# Edits to a minibinder against leucine-responsive regulatory protein

Target, leucine-responsive regulatory protein: MTEIGLDRTDRKILAELQRDGRLSNQELAERVSLSPSPCLRRVRRLEEQGYIKRYAALVDAKKVGLGLLAYVTIRLNKHVGGSHAPMADFHSDVQLWPEVVECYAMSGDMDYLLRIQVEDLAHFSRFAMDTLMLHPAVVDMKSFFALQQIKETTELRV

Starting binder: MSREEKEDDFKEVLRAFLAEALEYLEEGGGGGDKKIILKIVNKLLHAFFKEFLEYRRLKRRRRRQ

The predicted pose of the binder on its target:
Amino acid sequence: MTEIGLDRTDRKILAELQRDGRLSNQELAERVSLSPSPCLRRVRRLEEQGYIKRYAALVDAKKVGLGLLAYVTIRLNKHVGGSHAPMADFHSDVQLWPEVVECYAMSGDMDYLLRIQVEDLAHFSRFAMDTLMLHPAVVDMKSFFALQQIKETTELRV
Amino acid sequence: MSREEKEDDFKEVLRAFLAEALEYLEEGGGGGDKKIILKIVNKLLHAFFKEFLEYRRLKRRRRRQ
Repeated sequence: MTEIGLDRTDRKILAELQRDGRLSNQELAERVSLSPSPCLRRVRRLEEQGYIKRYAALVDAKKVGLGLLAYVTIRLNKHVGGSHAPMADFHSDVQLWPEVVECYAMSGDMDYLLRIQVEDLAHFSRFAMDTLMLHPAVVDMKSFFALQQIKETTELRV
Repeated sequence: MSREEKEDDFKEVLRAFLAEALEYLEEGGGGGDKKIILKIVNKLLHAFFKEFLEYRRLKRRRRRQ
């Protein structure tokens, strides 16, 4: 169903580029049954309109030595000393932590969910103990190690 | 014992345990053993998280009063 101004060809372009963002324009045009010029104009429009946010390489974490994936849930104290904005302080601080690759404000009993990609348990321990647990706003924390990655995809069905 | 010394001792014990668990995980390598060890480590971590954060919470509350 087209709800936001995408036609069938636009959806095919998005599908192909999500699978291989390094396709040349000629290769992409062939796959979506367009000549190169109209294909390029559609890709540029999709980029300009924000349907394509950015292009990036996906790195195999284990091959680069980051073999431990953990998720951490955190609850914050709303008032820390005289601070009015412990959540804003946490948001700023999390941007600085390379161990954290995703962070979400959550509905429910815990305030945040962090996706953490690190080398091993020793690395996780240092980060948890020396950064997360010492952060002044943190009052509850739980960790969950990923034992096996069953499915991973960045592809959205369009 | 000061608050910082108590917290440092707590961290040192946890780091020593995790270093031993890491060494075993590297030597064992087996999927079943790795999963079991990580589950045990995680349960211990949750207990440590709970105790450390409660201790710090009580100390921060007392310091601010």

All structures and binding changes described here were predicted by computation, and none was measured.

## Arginine in place of Lys11

When arginine was introduced in place of the binder's Lys11, predicted binding held steady. Lysine, in the first helix, lay against the target's Met129 and formed a salt bridge with Asp130. Arginine preserved the charge pairing but lost the methionine contact. The starting design remained the parent sequence.

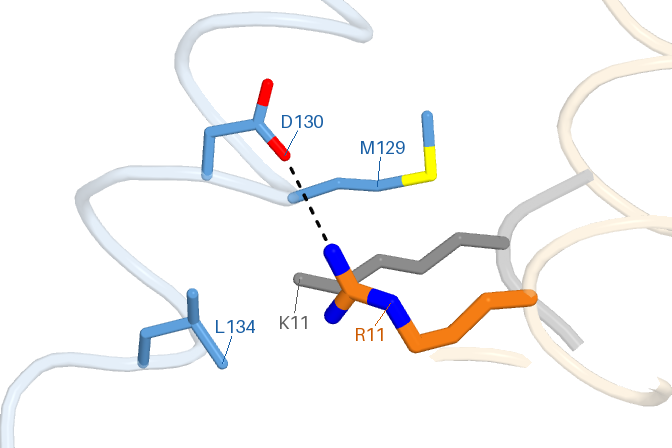
Arginine in place of Lys11 near the target's Met129, Asp130 and Leu134, with the old side chain gray, the new one orange and target residues blue. These views use one predicted model apiece and draw its polar contacts as dashes; some don't hold up in repeat predictions, and the text doesn't count them.

## Asparagine in place of His46

Asparagine in place of His46, in the binder's second helix, was a probable improvement. Histidine rested against Lys142 and Ser143 on a target strand and hydrogen-bonded to the serine's backbone. Asparagine retained that bond and the lysine contact, and also bonded to the serine's side chain. Its compact amide, both a donor and an acceptor, apparently suited this polar site. This candidate became the parent sequence.

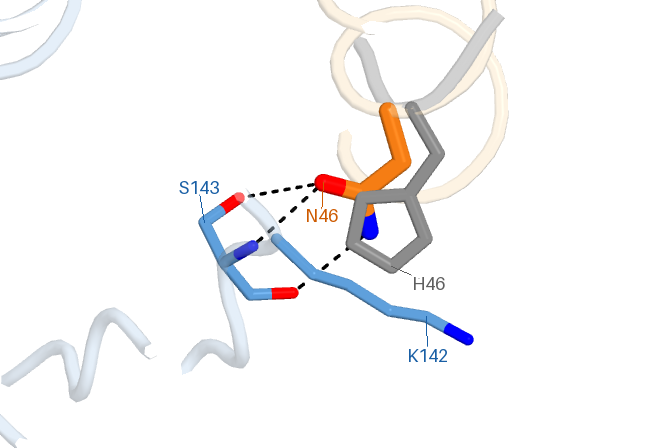
Asparagine in place of His46, with the target's Lys142 and Ser143.

## Histidine in place of Leu14

With histidine in place of the binder's Leu14, the candidate was predicted to match the parent sequence. Both residues touched the target's Met129, and histidine added a hydrogen bond to Ser125. The cost of shielding a polar ring from water may have offset that bond. Leucine was retained.

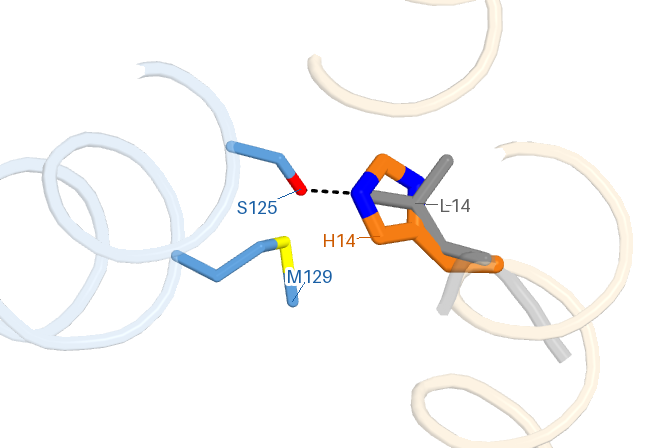
Histidine in place of Leu14, with the target's Ser125 and Met129.

## Tryptophan in place of Asn42 and Leu53

Introducing tryptophan in place of both Asn42 and Leu53 gave far looser predicted binding. The binder's Asn42 had hydrogen-bonded to the target's Ser143 and touched Phe145, while Leu53 lay along Val138, Val139 and Asp140. The candidate could not be positioned reliably on the target, so its contacts were unknown. Either large ring might have obstructed the fit, and both edits were discarded.

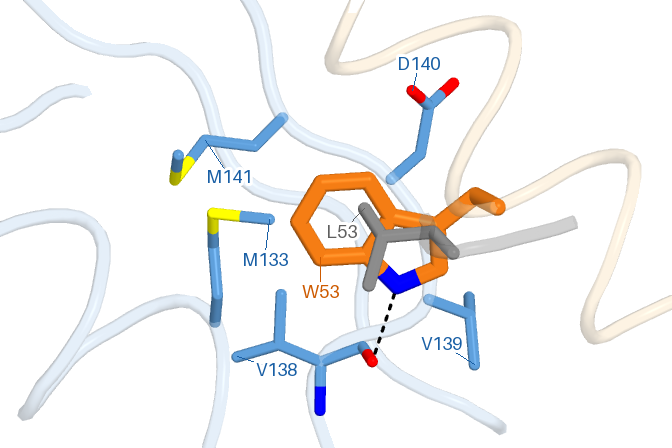
Tryptophan in place of Leu53, with the target's Met133 and Val138 through Met141.

## Leucine in place of Phe49 and lysine in place of Arg56

Leucine in place of Phe49, with lysine in place of Arg56, was a probable impairment. The binder's Phe49 reached the target's Ala128, Met133 and Met141, whereas leucine reached only the methionines. Lysine preserved arginine's hydrogen bonds to the target backbone at Met133, His135 and Val138, and the binder's Leu53 gained contact with Met141. Poorer filling of the hydrophobic site was a plausible cause, although lysine's smaller charged group could also have mattered. Neither edit was kept.

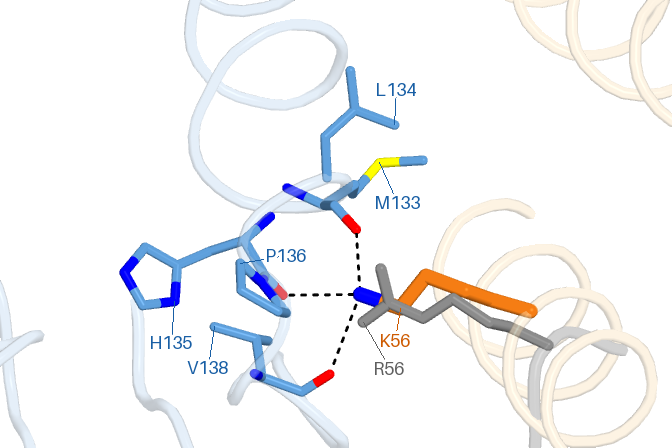
Lysine in place of Arg56, with the target's Met133 through Pro136 and Val138.

## Lysine in place of Ala21 and tyrosine in place of Asn42

With lysine in place of Ala21 and tyrosine in place of Asn42, the binder was predicted to underperform the parent sequence. Alanine had grazed the target's Leu121, and lysine found no lasting partner. Tyrosine lay across the target's Ser143, Phe144 and Phe145 but gave up asparagine's hydrogen bonds to the serine. Aromatic contact may have been a poor substitute for those bonds, though the lysine's share was unresolved. The pair was rejected.

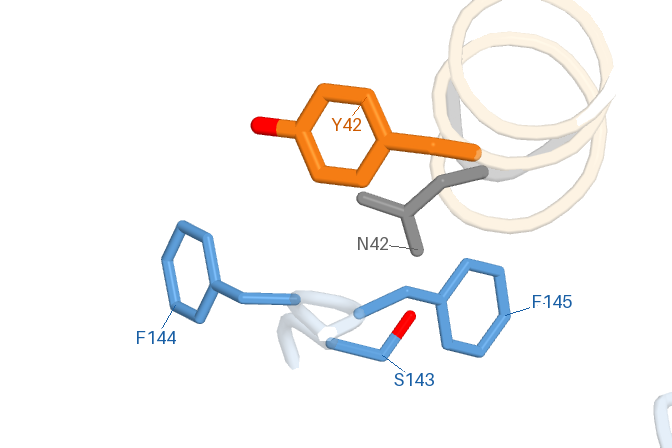
Tyrosine in place of Asn42, with the target's Ser143, Phe144 and Phe145.

## Aspartate in place of Ala19

When aspartate was introduced in place of Ala19, predicted binding stayed level. Neither residue at this position in the binder's first helix engaged the target, which probably explained why the added charge mattered little. The parent sequence was unchanged.

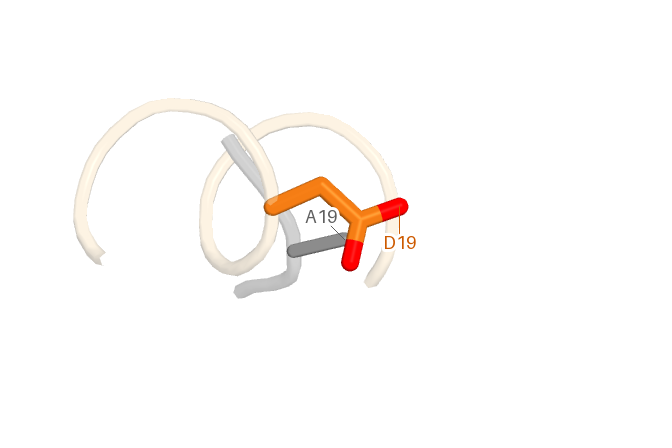
Aspartate in place of Ala19, with no target residue near enough to be drawn.

## Asparagine in place of Arg60

Asparagine in place of Arg60 probably made no difference. Near the end of the binder's second helix, arginine had hydrogen-bonded to the backbone of the target's Pro136, a contact the shorter asparagine did not maintain. This peripheral bond seemed to contribute little, but arginine was retained.

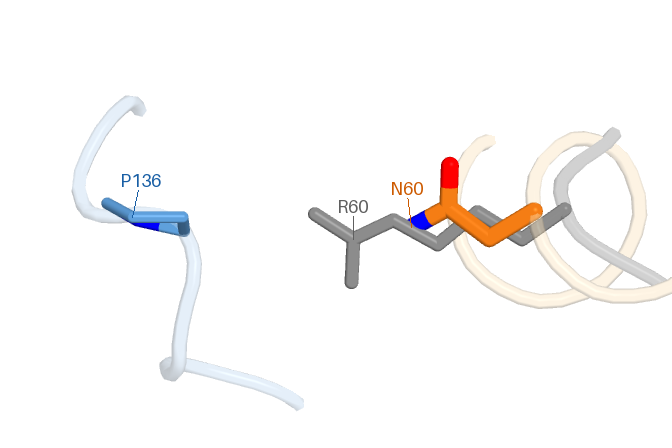
Asparagine in place of Arg60, with the target's Pro136.

## Lysine in place of Arg15 and Leu22

With lysine in place of both Arg15 and Leu22, the binder was predicted to equal the parent sequence. Arginine had touched the target's Met129 and formed a salt bridge with Asp130, while leucine only brushed Ala122. Neither lysine held a persistent contact. The bridge seemed dispensable, perhaps because the binder's Lys11 could also pair with Asp130. The edits were not carried forward.

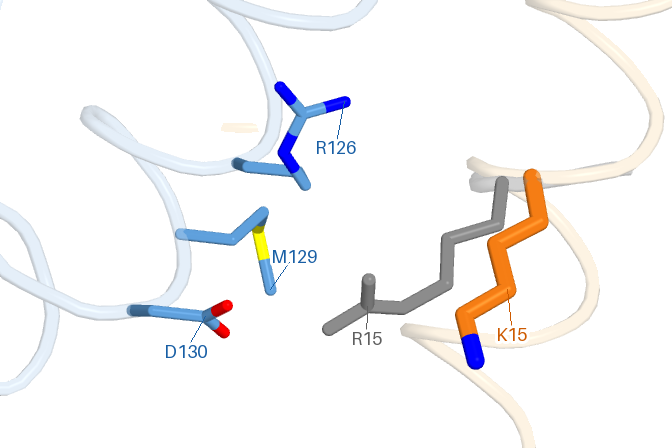
Lysine in place of Arg15, with the target's Arg126, Met129 and Asp130.

## Asparagine in place of Leu22

Introducing asparagine in place of the binder's Leu22 gave tighter predicted binding. Whereas leucine had skimmed the target's Ala122, asparagine settled against Asp120 and Leu121, hydrogen-bonding to the aspartate and to the leucine's backbone. The start of this target helix offered polar groups that a hydrocarbon side chain could not satisfy, which likely explained the gain. Elsewhere, the binder's Leu53 reached Met133 and its Arg56 bonded to the backbone of Leu134. This candidate became the parent sequence.

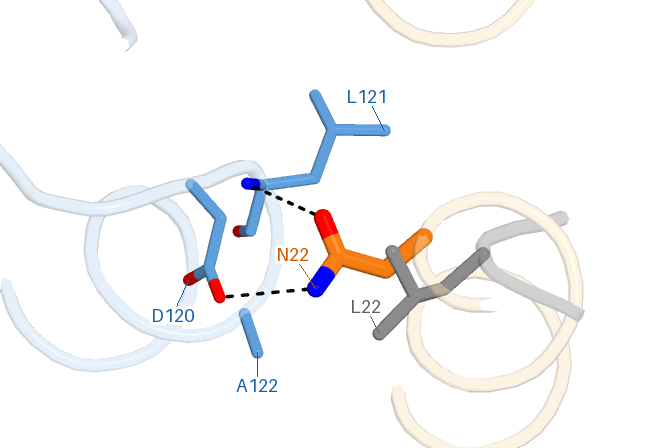
Asparagine in place of Leu22, with the target's Asp120, Leu121 and Ala122.

## Leucine in place of Asn22 and alanine in place of Lys35

Leucine in place of Asn22, with alanine in place of Lys35, was a probable setback. The reversion removed the hydrogen bonds to the target's Asp120 and Leu121, along with the accompanying contacts from Leu53 to Met133 and Arg56 to Leu134, although the binder's Leu18 now met Ser125. Alanine lost lysine's hydrogen bond to the target's Gln148 and only grazed Leu147. Given the preceding candidate, the reversion could have sufficed to explain the decline, leaving the value of Lys35 uncertain. Both edits were dropped.

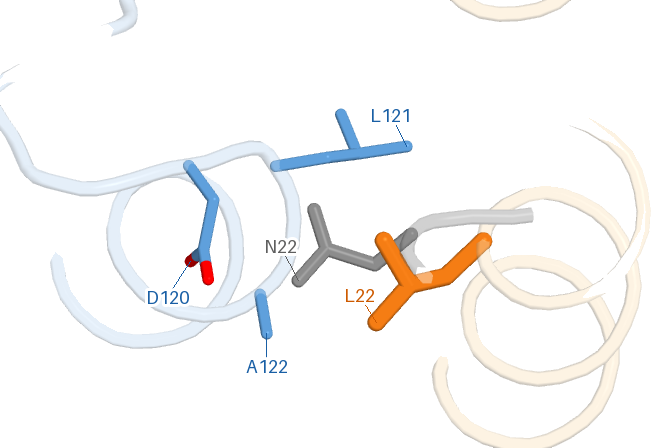
Leucine in place of Asn22, with the target's Asp120, Leu121 and Ala122.

## Serine in place of Asn46

With serine in place of Asn46, the binder was predicted to fall far short of the parent sequence. Serine made only glancing contact with the target's Ser143, losing the hydrogen bonds there and the contact with Lys142. The binder's Lys11 also lost its salt bridge to Asp130, and its Leu53 left Met133. Serine was presumably too short to span a gap that both histidine and asparagine had bridged. Asparagine stayed.

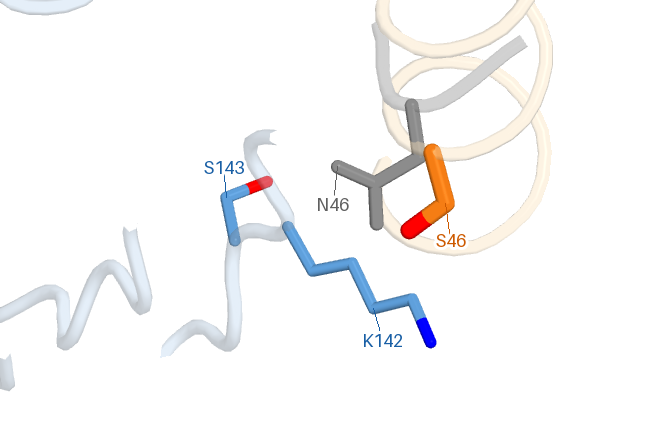
Serine in place of Asn46, with the target's Lys142 and Ser143.

## Glutamate in place of Asn46 and lysine in place of Leu53

Introducing glutamate in place of Asn46 and lysine in place of Leu53 gave much looser predicted binding. Glutamate still touched the target's Lys142 but, lacking a side-chain donor, did not reproduce the bonds to Ser143. Lysine traded leucine's contacts with Met133 and Val138 through Met141 for backbone hydrogen bonds at Met133, His135 and Val138.

The binder's Phe49 picked up the target's Val138 through Asp140, while its Lys35, Lys39 and Asn42 lost interactions with Gln148, Leu147 and Ser143, respectively. The second helix had probably shifted. Neither edit could be singled out, and neither was kept.

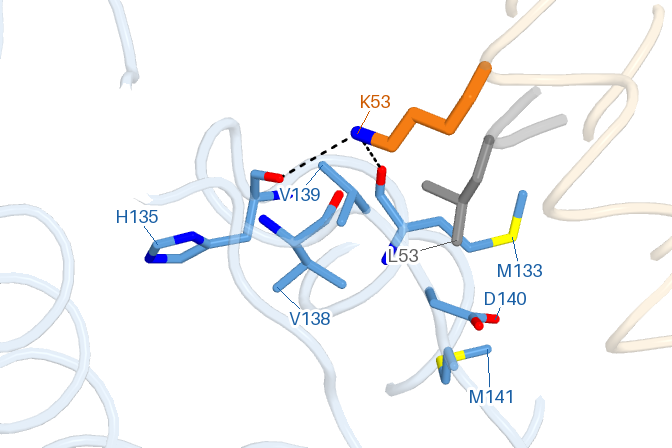
Lysine in place of Leu53, with the target's Met133, His135 and Val138 through Met141.

## Tyrosine in place of Phe52

Tyrosine in place of the binder's Phe52 was probably neutral. Both rings rested on the target's Met133 and Leu134, and the added hydroxyl gained no partner on the target. Phenylalanine was retained.

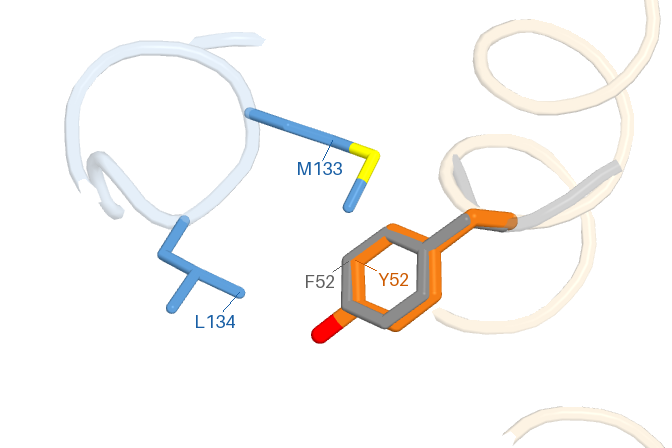
Tyrosine in place of Phe52, with the target's Met133 and Leu134.

## Phenylalanine in place of Glu7 and valine in place of Ala21

With phenylalanine in place of Glu7 and valine in place of Ala21, the binder was predicted to outbind the parent sequence. Position 7 made no sustained contact before or after, and valine, like alanine, only brushed the target's Leu121. The contacts did not explain the gain or reveal which edit produced it. Both entered the parent sequence.

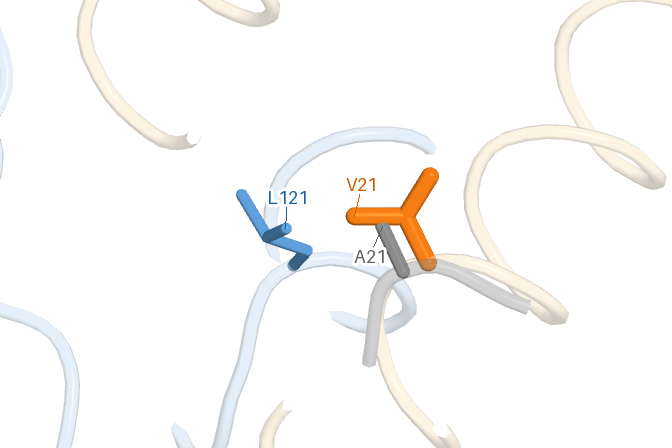
Valine in place of Ala21, with the target's Leu121.

## Methionine in place of Leu18 and alanine in place of Val41

Introducing methionine in place of Leu18 and alanine in place of Val41 gave tighter predicted binding. Leucine had only skirted the target's Leu121 and Ser125, whereas the longer, flexible methionine nestled against both. Alanine kept valine's contact with the target's Leu121 but lost Phe145. The binder's Asn22 gained Ala122 and its Leu45 gained Met129, while its Leu38 left Leu121. Redistributing bulk between the binder's helices may have improved the fit, though neither edit was tested alone. Both were carried forward.

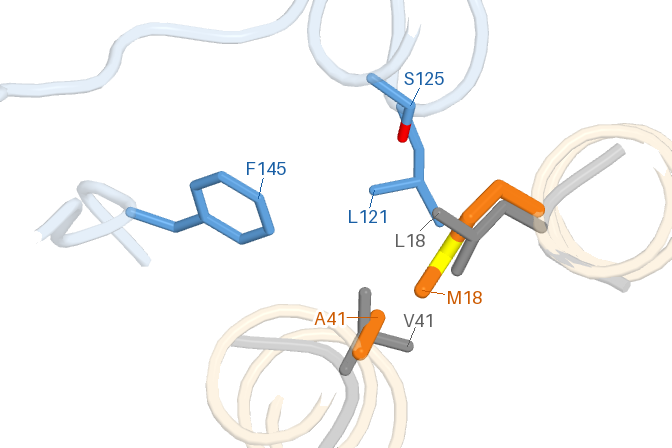
Methionine in place of Leu18 and alanine in place of Val41, with the target's Leu121, Ser125 and Phe145.

## Lysine in place of Arg61

Lysine in place of the binder's Arg61 probably left binding unchanged. The edit conserved the charge at a position where neither residue engaged the target. The parent sequence stood.

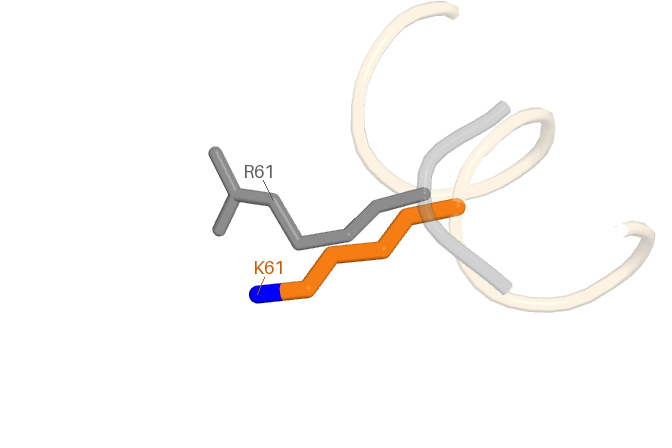
Lysine in place of Arg61, with no target residue close enough to be drawn.

## The final design and the target's preferences

The best design carried Phe7, Met18, Val21, Asn22, Ala41 and Asn46. It was predicted to bind far better than the starting binder, with a confidently modelled interface.

Final binder: MSREEKFDDFKEVLRAFMAEVNEYLEEGGGGGDKKIILKIANKLLNAFFKEFLEYRRLKRRRRRQ

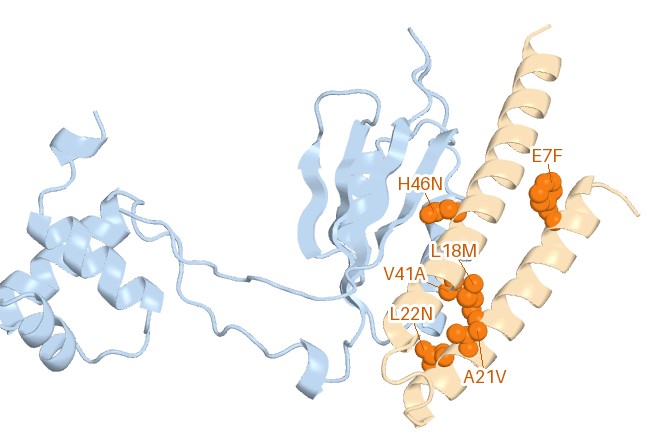
The final complex, with the target pale blue, the binder pale orange and side chains that differ from the start as orange spheres.

The predictions favored a hydrophobic center flanked by precisely placed hydrogen bonds. The clearest preferences were for asparagine at binder position 46, facing the target's Ser143, and at position 22, facing Asp120 and the Leu121 backbone. The binder's Asn42 also bonded to Ser143 and its Arg56 to the target backbone between Met133 and Val138, although both were varied only alongside other edits.

The binder's Leu45, Phe48, Phe49, Phe52 and Leu53 covered the nonpolar surface around the target's Met129, Met133 and Met141, with tyrosine equally acceptable at 52. Around the target's Leu121, the predictions favored the binder's Met18 and Ala41 as a pair, with Val21 nearby, while its Leu38 covered Phe145 and Leu147. Binder positions 11, 14, 15, 19, 60 and 61 tolerated the edits tried.

The predictions argued against serine at binder position 46 and a return to leucine at 22. On the weaker evidence of paired edits, they also disfavored aromatic bulk at 42, tryptophan or lysine at 53, glutamate at 46, lysine at 21 or 56, and a smaller side chain at 49.